The target is a HicB family antitoxin from a type II toxin-antitoxin system. Its site spans strands, a helical patch and adjoining loops, and the binder is an antibody Fv.

Target sequence: MQVFVVYETKESWAECNSYGEPAKYDVTAGVCSTEDKAQALVDQLKEGQEAFPPEDRSEFHFDEFTLDGELP

Starting Fv: VH: QVQLQESGPGLVKPSETLSVTCTVSGGSISDRWYVWGWIRQPPGKGLEWIGSIFSDGSTNYNPSLKSRVTISVDTSKNQFSLKLSSVTAADTAVYYCARSKDEIYNRYGDYRSGGFQHWGQGTLVTVSS VL: DIQMTQSPSTLSASVGDSVTITCRASQSVSYVLAWYQQKPGKAPKLLIYKANRLYSGVPSRFSGSGSGTEFTLTISSLQPDDFATYYCQQYASSSTTFGQGTKLEIK

The two are predicted to dock like this:
């Protein structure tokens, strides 16, 4: 059984590499039953970021995972 | 066009609980992108952060005030509130509510709040007999 | 907690001058620093975030620089509207803290 985990990529400006670049961390933004729903969630999250300047916007992606056991 | 407005009691007696409410309009208190904070300023003095509440309901409090502070949300009224217990004259201040962008700065997910973009106008609360 | 110390406490300058206000942190805050302007009877107004990013609607004569423990706010070509108190804020830790403020007086 497949699930699609949607991630938000955030920047940690408290942790910068030797070039002054911020560390990046993925945080879970949602879990979807289909690829189409995951893409729709990514698009919705991107739209919600339009209130921010482009340089302050988070990036989003999703990955597919095989779930152990049944979903409700 | 988010707007924040504080409402409070004006006067509180020593040893009692100070309560201030921030009403949010033009935006949702439940918006996942924002953090909601309380900052105070004693007359003629600097700014002091009291605490913040995050979209998931978790809170961070100033360690010097933590034992006396509660911040809560009422999503049905689009409000968040500050309660500060056991007040003294030192708690006399203008109380501001404010909003900042919610950002995670390390992989442990420690909550952070700062770069407050929108502020209420402030409400003075005086602690006096 | 991370202490933020501003200098000078009070600064006097003439219209047209350039001034610099300094903020020093007791330990590294990387780039996670904001600057605010506050006029009497008004709420603070965000100027700079992430040490050097100009907030929307803020005049380009304001600029921020620094990282780690030492930061500066520079105001070029001072205008009468710039008379105010300025605060820095670190938000690198879960216990965010403000500097004590710098009052800018225009001669």
């Amino acid at each position: 059984m497949q699930v699609f985990v949607v991630y938000e990529t955030k920047e940690s400006w408290a942790e910068c590499n030797s070039y002054g670049e911020p560390a990046k961390y993925d945080v879970t933004a949602g879990v979807c039953s289909t690829e189409d729903k995951a893409q729709a969630l990514v698009d919705q999250l991107k739209e919600g970021q339009e209130a921010f300047p482009p340089e302050d916007r988070s990036e989003f992606h999703f990955d597919e995972f095989t779930l152990d056991g049944e979903l409700p | 066009q988010v707007q924040l407005q504080e409402s409070g009691p004006g006067l509180v007696k020593p040893s009692e609980t100070l309560s201030v409410t921030c009403t949010v309009s033009g935006g949702s208190i439940s918006d996942r992108w924002y953090v909601w904070g309380w900052i105070r300023q004693p007359p003629g003095k600097g700014l002091e952060w009291i605490g913040s509440i995050f979209s998931d309901g978790s809170t961070n409090y100033n360690p010097s005030l933590k034992s006396r502070v509660t911040i809560s949300v009422d999503t049905s009224k689009n409000q968040f509130s500050l309660k500060l217990s056991s007040v003294t004259a030192a708690d006399t201040a203008v109380y501001y509510c404010a909003r900042s962008k919610d950002e995670i700065y390390n992989r442990y997910g420690d909550y952070r709040s700062g770069g407050f973009q929108h502020w209420g106008q402030g409400t003075l609360v005086t602690v006096s007999s | 907690d991370i202490q933020m110390t501003q200098s000078p406490s009070t600064l006097s300058a003439s219209v047209g001058d350039s001034v610099t206000i300094t903020c020093r942190a007791s330990q590294s805050v990387s780039y996670v620093l904001a600057w605010y302007q506050q006029k009497p009877g008004k709420a603070p107004k965000l100027l700079i975030y992430k040490a050097n990013r100009l907030y929307s609607g803020v005049p380009s004569r304001f600029s921020g620089s620094g990282s780690g423990t030492e930061f500066t706010l520079t105001i070029s070509s001072l205008q009468p509207d710039d008379f105010a108190t300025y605060y820095c804020q670190q938000y690198a830790s879960s216990s965010t803290t403000f500097g004590q403020g710098t009052k800018l007086e225009i001669k």

All structures and binding outcomes here are computed, and none has been measured. H: and L: mark heavy- and light-chain residues, numbered sequentially along each chain; target residues have no prefix.

We begin with H:Y34R, H:N106S and L:V32I. In the parent, the best design so far, H:Tyr34 rests on Phe52, H:Asn106 grazes Ser12, Glu15 and Tyr25, and L:Val32 contacts Trp13 and Ala14. Predicted affinity decreases sharply, with no reliable docking. Arginine may be a poor substitute for a ring against Phe52.

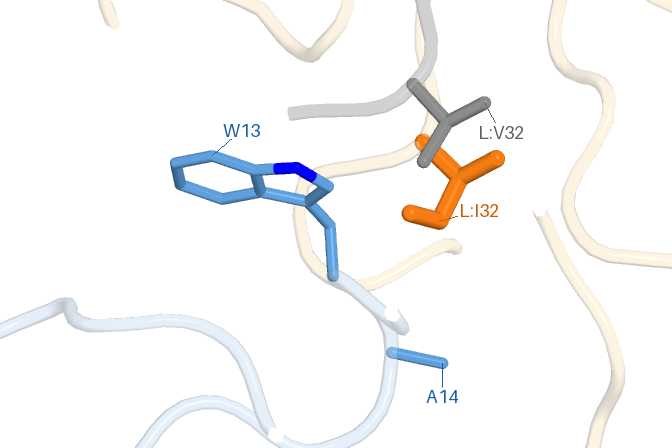
L:V32I near Trp13 and Ala14, with the old side chain gray, the new one orange and target residues blue. Throughout, dashed lines are the polar contacts of just the one model drawn; the text follows the consensus of the predictions, so the two can differ.

H:K101V and H:R107H both alter CDR-H3, where H:Lys101 lies against Phe52 and hydrogen-bonds to the Asp56 backbone, and H:Arg107 leans on Tyr25. Predicted affinity decreases steeply, and no convincing complex forms. Valine lacks lysine's reach and amine, which may contribute.

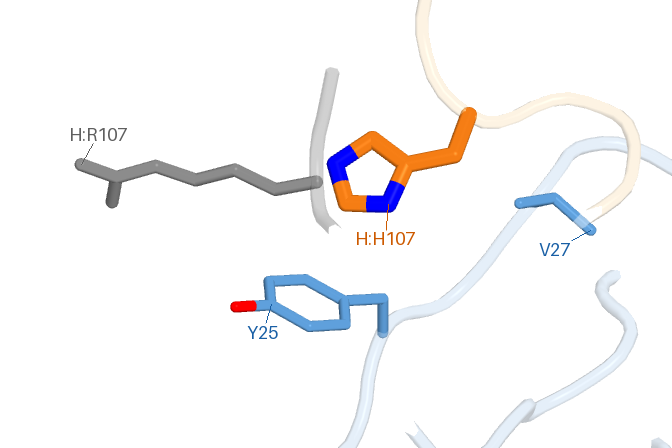
H:R107H near Tyr25 and Val27, laid onto the parent's pose.

H:K101M revisits that lysine, alongside L:A92G at a residue brushing Ala14. The result is another large decrease in predicted affinity, with no dependable pose. Methionine has the length but no amine, so the hydrogen bond may matter.

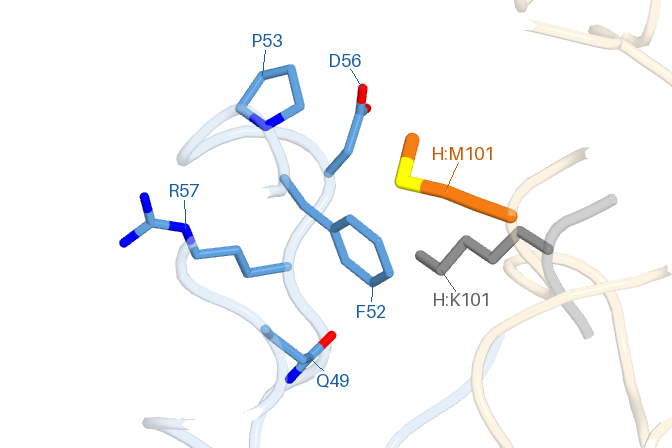
H:K101M near Phe52 and Asp56.

Next come H:W33Y and H:I104Y. H:Trp33 sits among Glu8, Leu45, Gly48, Phe52 and Phe60, while H:Ile104 meets Lys10. Predicted affinity decreases greatly, leaving the placement uncertain. A hydroxyl could be costly in the largely nonpolar patch, or tyrosine too bulky at H:104.

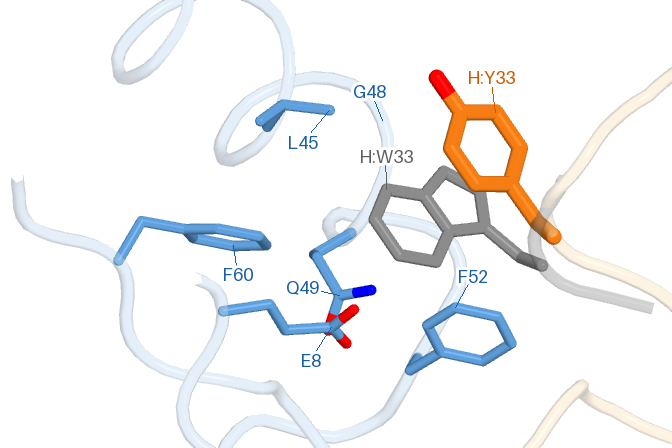
H:W33Y among Leu45, Phe52 and Phe60, laid onto the parent's pose.

H:W33F and H:I104L change the same positions, joined by H:D31S, which has no stable target contact. Predicted affinity increases, and this mutant becomes the parent. H:Phe33 keeps the nonpolar contacts and trades Glu8 for Gln49, H:Leu104 adds Tyr25, and H:Arg32 gains a salt bridge to Glu8. The smaller ring may free Glu8 for the arginine, though no substitution is isolated.

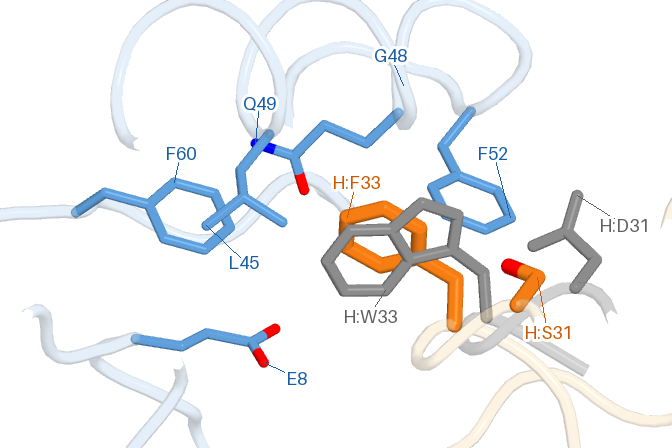
H:W33F and H:D31S, with Glu8, Leu45, Gln49, Phe52 and Phe60.

H:Y34H, L:Y31P and L:Y49K replace tyrosines that touch, respectively, Phe52, Trp13 and Cys16, and Asp56. Predicted affinity decreases markedly. Histidine retains Phe52 and lysine pairs with Asp56, but proline loses hold of the target. The pose shifts and the H:Arg32 bridge to Glu8 breaks, plausibly outweighing the new ion pair.

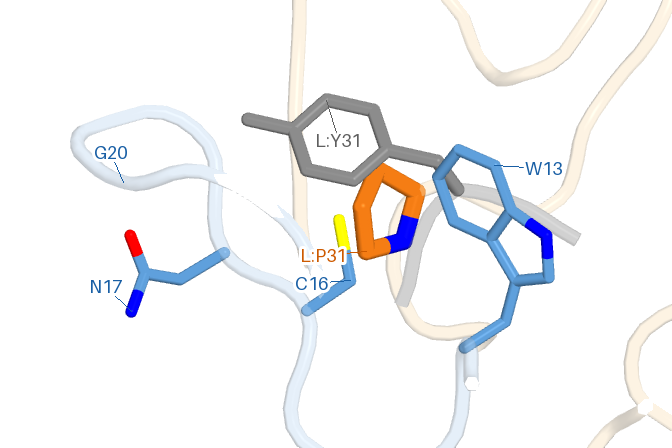
L:Y31P near Trp13 and Cys16.

L:Y49K, removing the tyrosine's hydrogen bond to Asp56, is now paired with H:L104R, at the leucine on Lys10 and Tyr25. There is a large decrease in predicted affinity. Arginine makes a backbone hydrogen bond with Tyr25 but loses the packing. L:Lys49 bridges to Asp56 while L:Lys50 and L:Arg53 let go, suggesting too much positive charge around one carboxylate.

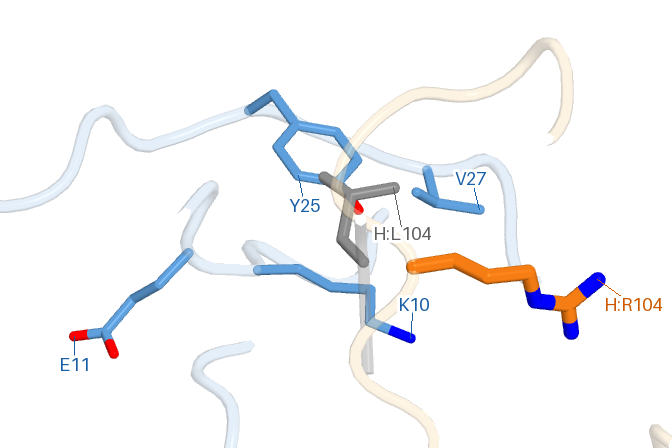
H:L104R near Lys10 and Tyr25.

H:R107S and L:S30F follow. H:Arg107 touches Tyr25 and has a backbone hydrogen bond with Glu15; L:Ser30 touches Ala14 and hydrogen-bonds to the Trp13 backbone. Predicted affinity decreases sharply. Both bonds disappear, and L:Tyr31 and L:Val32 leave Cys16 and Ala14, as though the phenyl ring pushes CDR-L1 away.

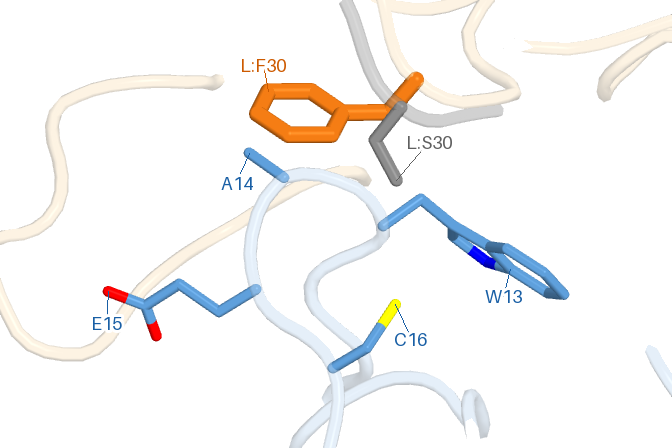
L:S30F beside Trp13 and Ala14.

Another mutant combines H:D102S, H:N106E and L:Y31W. H:Asp102 makes a backbone hydrogen bond with Lys10, H:Asn106 skims the target, and L:Tyr31 contacts Trp13 and Cys16. Predicted affinity decreases. Serine keeps the backbone bond and glutamate stays peripheral, but tryptophan finds no lasting contact and L:Ser30 disengages. New CDR-H3 backbone bonds to Trp13 and Ala14 apparently cannot compensate.

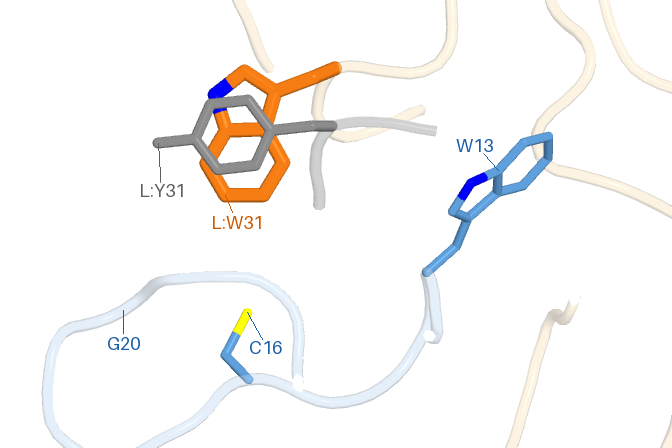
L:Y31W near Trp13, Cys16 and Gly20.

L:Y31W returns with H:Y34A and H:R107P, replacing the residues on Cys16, Phe52 and Tyr25, respectively. Predicted affinity decreases heavily, and the docking is unresolved. Alanine removes a ring and proline constrains the loop backbone; either could add to any cost of the tryptophan.

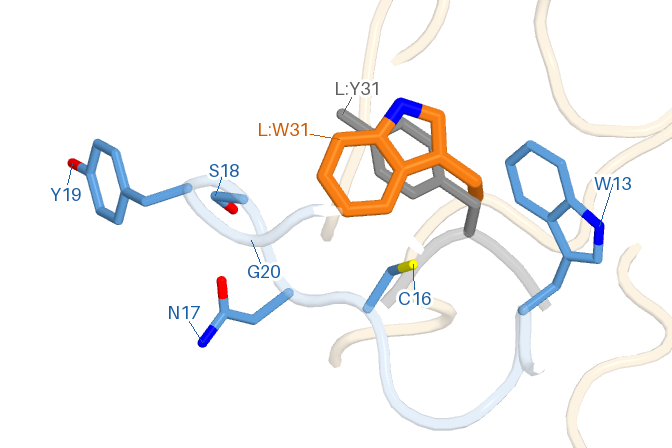
L:Y31W beside the loop from Trp13 to Gly20.

With H:Y105G and H:G115A, the substitutions fall on a tyrosine that touches Ala14 and bonds through its backbone to Ser12, and a glycine without target contacts. Predicted affinity increases, and both are carried forward. H:Gly105 preserves the bond, H:Leu104 adds its own to Ser12, and H:Ala115 stays off the target. Glycine may let the backbone settle against the strand, though alanine could also help shape the loop.

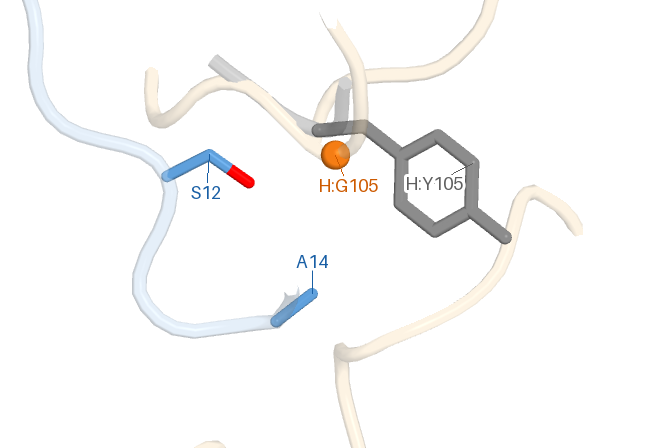
H:Y105G beside Ser12 and Ala14.

H:F33N, H:G105S and L:R53L change the ring in the nonpolar patch, the glycine bonded to Ser12 and an arginine paired with Asp56. Predicted affinity decreases drastically, without a credible pose. Losing both aromatic packing and a salt bridge is a likely explanation.

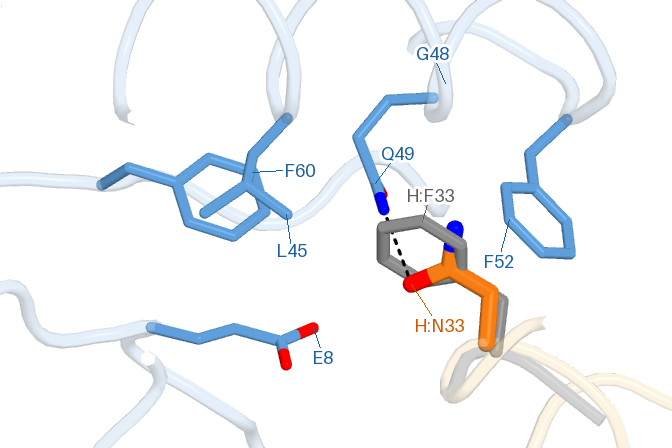
H:F33N among Leu45, Phe52 and Phe60.

Then come H:E103T, H:L104F and L:Y31L. H:Glu103 has no persistent contact, H:Leu104 lies on Lys10, Ser12 and Tyr25, and L:Tyr31 on Trp13 and Cys16. The decrease in predicted affinity is large. Threonine just brushes Glu11, phenylalanine swaps leucine's partners for Trp13, and L:Leu31 misses Cys16. As with tyrosine earlier, a ring may fit poorly at H:104.

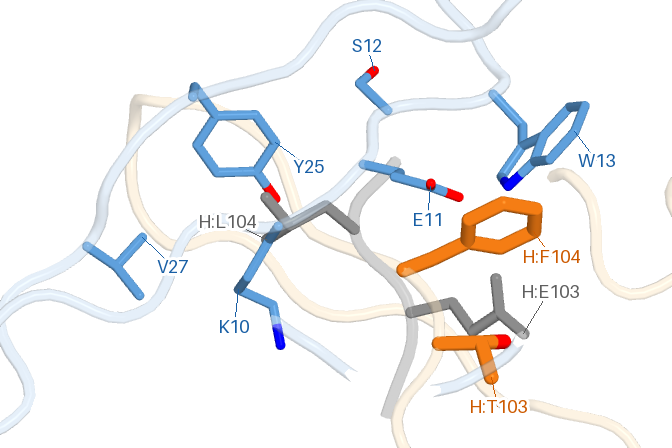
H:L104F and H:E103T near Lys10, Glu11, Trp13 and Tyr25.

H:R32N, H:R107L and L:S30T alter the arginine on Glu8 and Ala29, the arginine on Tyr25 and the serine bonded to Trp13. Predicted affinity decreases severely, and no trustworthy arrangement emerges. Threonine keeps a hydroxyl, but asparagine cannot form the Glu8 salt bridge, one possible cause.

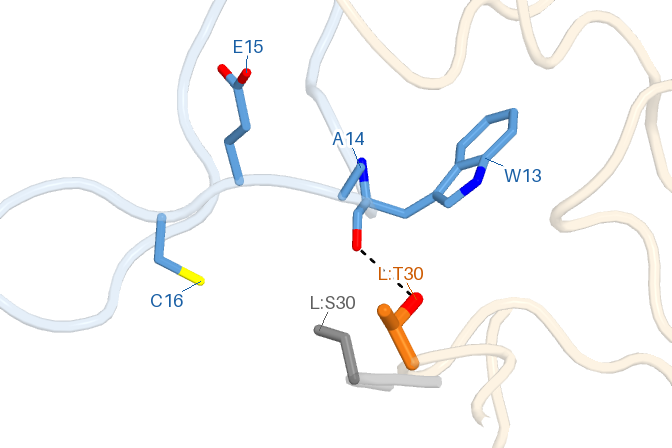
L:S30T beside Trp13 and Ala14.

H:K101Y, H:L104T and L:S30Y replace the lysine on Phe52 and Asp56, the leucine along the strands and the serine at Trp13. Predicted affinity again decreases sharply, with no settled pose. The tyrosines may crowd their polar backbone partners, while threonine offers less packing surface.

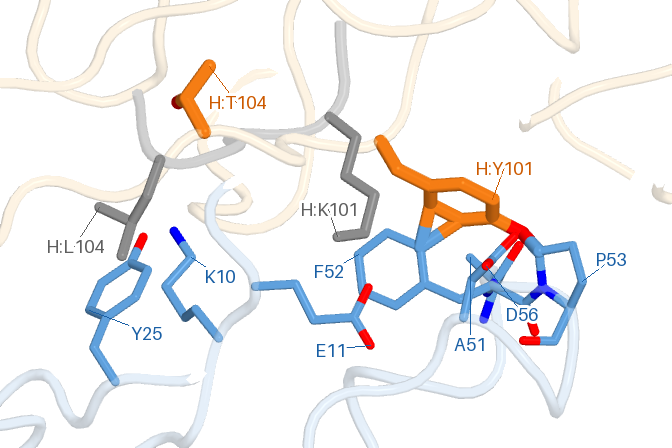
H:K101Y and H:L104T, with Lys10, Tyr25, Phe52 and Asp56.

H:N60D changes a CDR-H2 residue without stable target contacts, and H:N106M one that grazes Ser12, Glu15 and Tyr25. Predicted affinity decreases steeply. H:Asp60 stays clear, while methionine brushes Val27 and Thr28. H:Asp102 loses a salt bridge to Lys10 and H:Leu104 its packing there, suggesting that CDR-H3 has slipped.

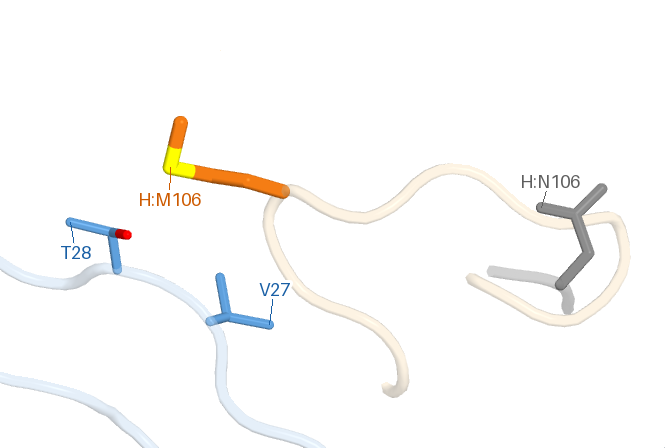
H:N106M near Val27 and Thr28, with the parent laid onto the new pose.

The same pair, H:N60D and H:N106M, is tried with H:S100G, at another residue lacking target contacts. Predicted affinity increases over the parent, and all three are kept. Methionine now skims Ser12, Ala14 and Glu15, and H:Arg107 and H:Tyr108 form backbone hydrogen bonds with Glu15. H:Tyr108 takes over Tyr25 from H:Arg107, while H:Leu104 loses its Ser12 bond. Only H:S100G separates this mutant from the previous one, so it makes the difference in this background, probably by letting the loop bend differently.

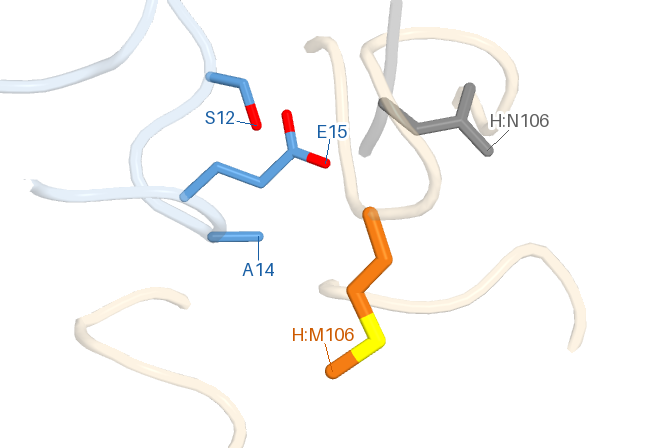
H:N106M near Ser12, Ala14 and Glu15.

This is the best design overall, with a confidently modelled interface and a large increase in predicted affinity over the start. It carries H:D31S, H:W33F, H:N60D, H:S100G, H:I104L, H:Y105G, H:N106M and H:G115A.

Final Fv: VH: QVQLQESGPGLVKPSETLSVTCTVSGGSISSRFYVWGWIRQPPGKGLEWIGSIFSDGSTDYNPSLKSRVTISVDTSKNQFSLKLSSVTAADTAVYYCARGKDELGMRYGDYRSGAFQHWGQGTLVTVSS VL: DIQMTQSPSTLSASVGDSVTITCRASQSVSYVLAWYQQKPGKAPKLLIYKANRLYSGVPSRFSGSGSGTEFTLTISSLQPDDFATYYCQQYASSSTTFGQGTKLEIK

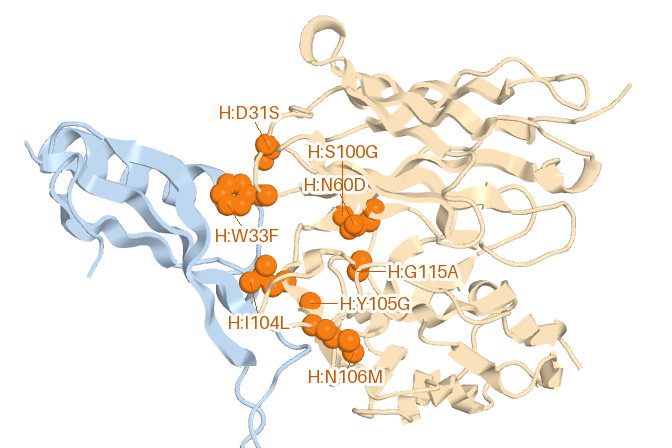
The final complex, with the target pale blue, the binder pale orange and side chains changed from the start as orange spheres.

The predictions favor aromatic packing on the patch around Phe52, from phenylalanine at H:33 and tyrosine at H:34, flanked by H:Arg32 on Glu8 and H:Lys101 on the Asp56 backbone. Along the strands they favor H:Asp102 paired with Lys10, leucine at H:104, H:Tyr108 on Tyr25, and glycines at H:100 and H:105 in a loop whose backbone bonds to Lys10, Ser12 and Glu15. The light chain suits the Trp13 loop with small L:Ser30 and L:Val32 around L:Tyr31, and meets Asp56 with L:Tyr49, L:Lys50 and L:Arg53.

Most substitutions came in groups, so the cautions are tentative. The predictions argue against polar side chains at H:33, rings or positive charge at H:104, bulk at L:30, replacing H:Lys101 or L:Tyr31, and crowding Asp56 with another lysine.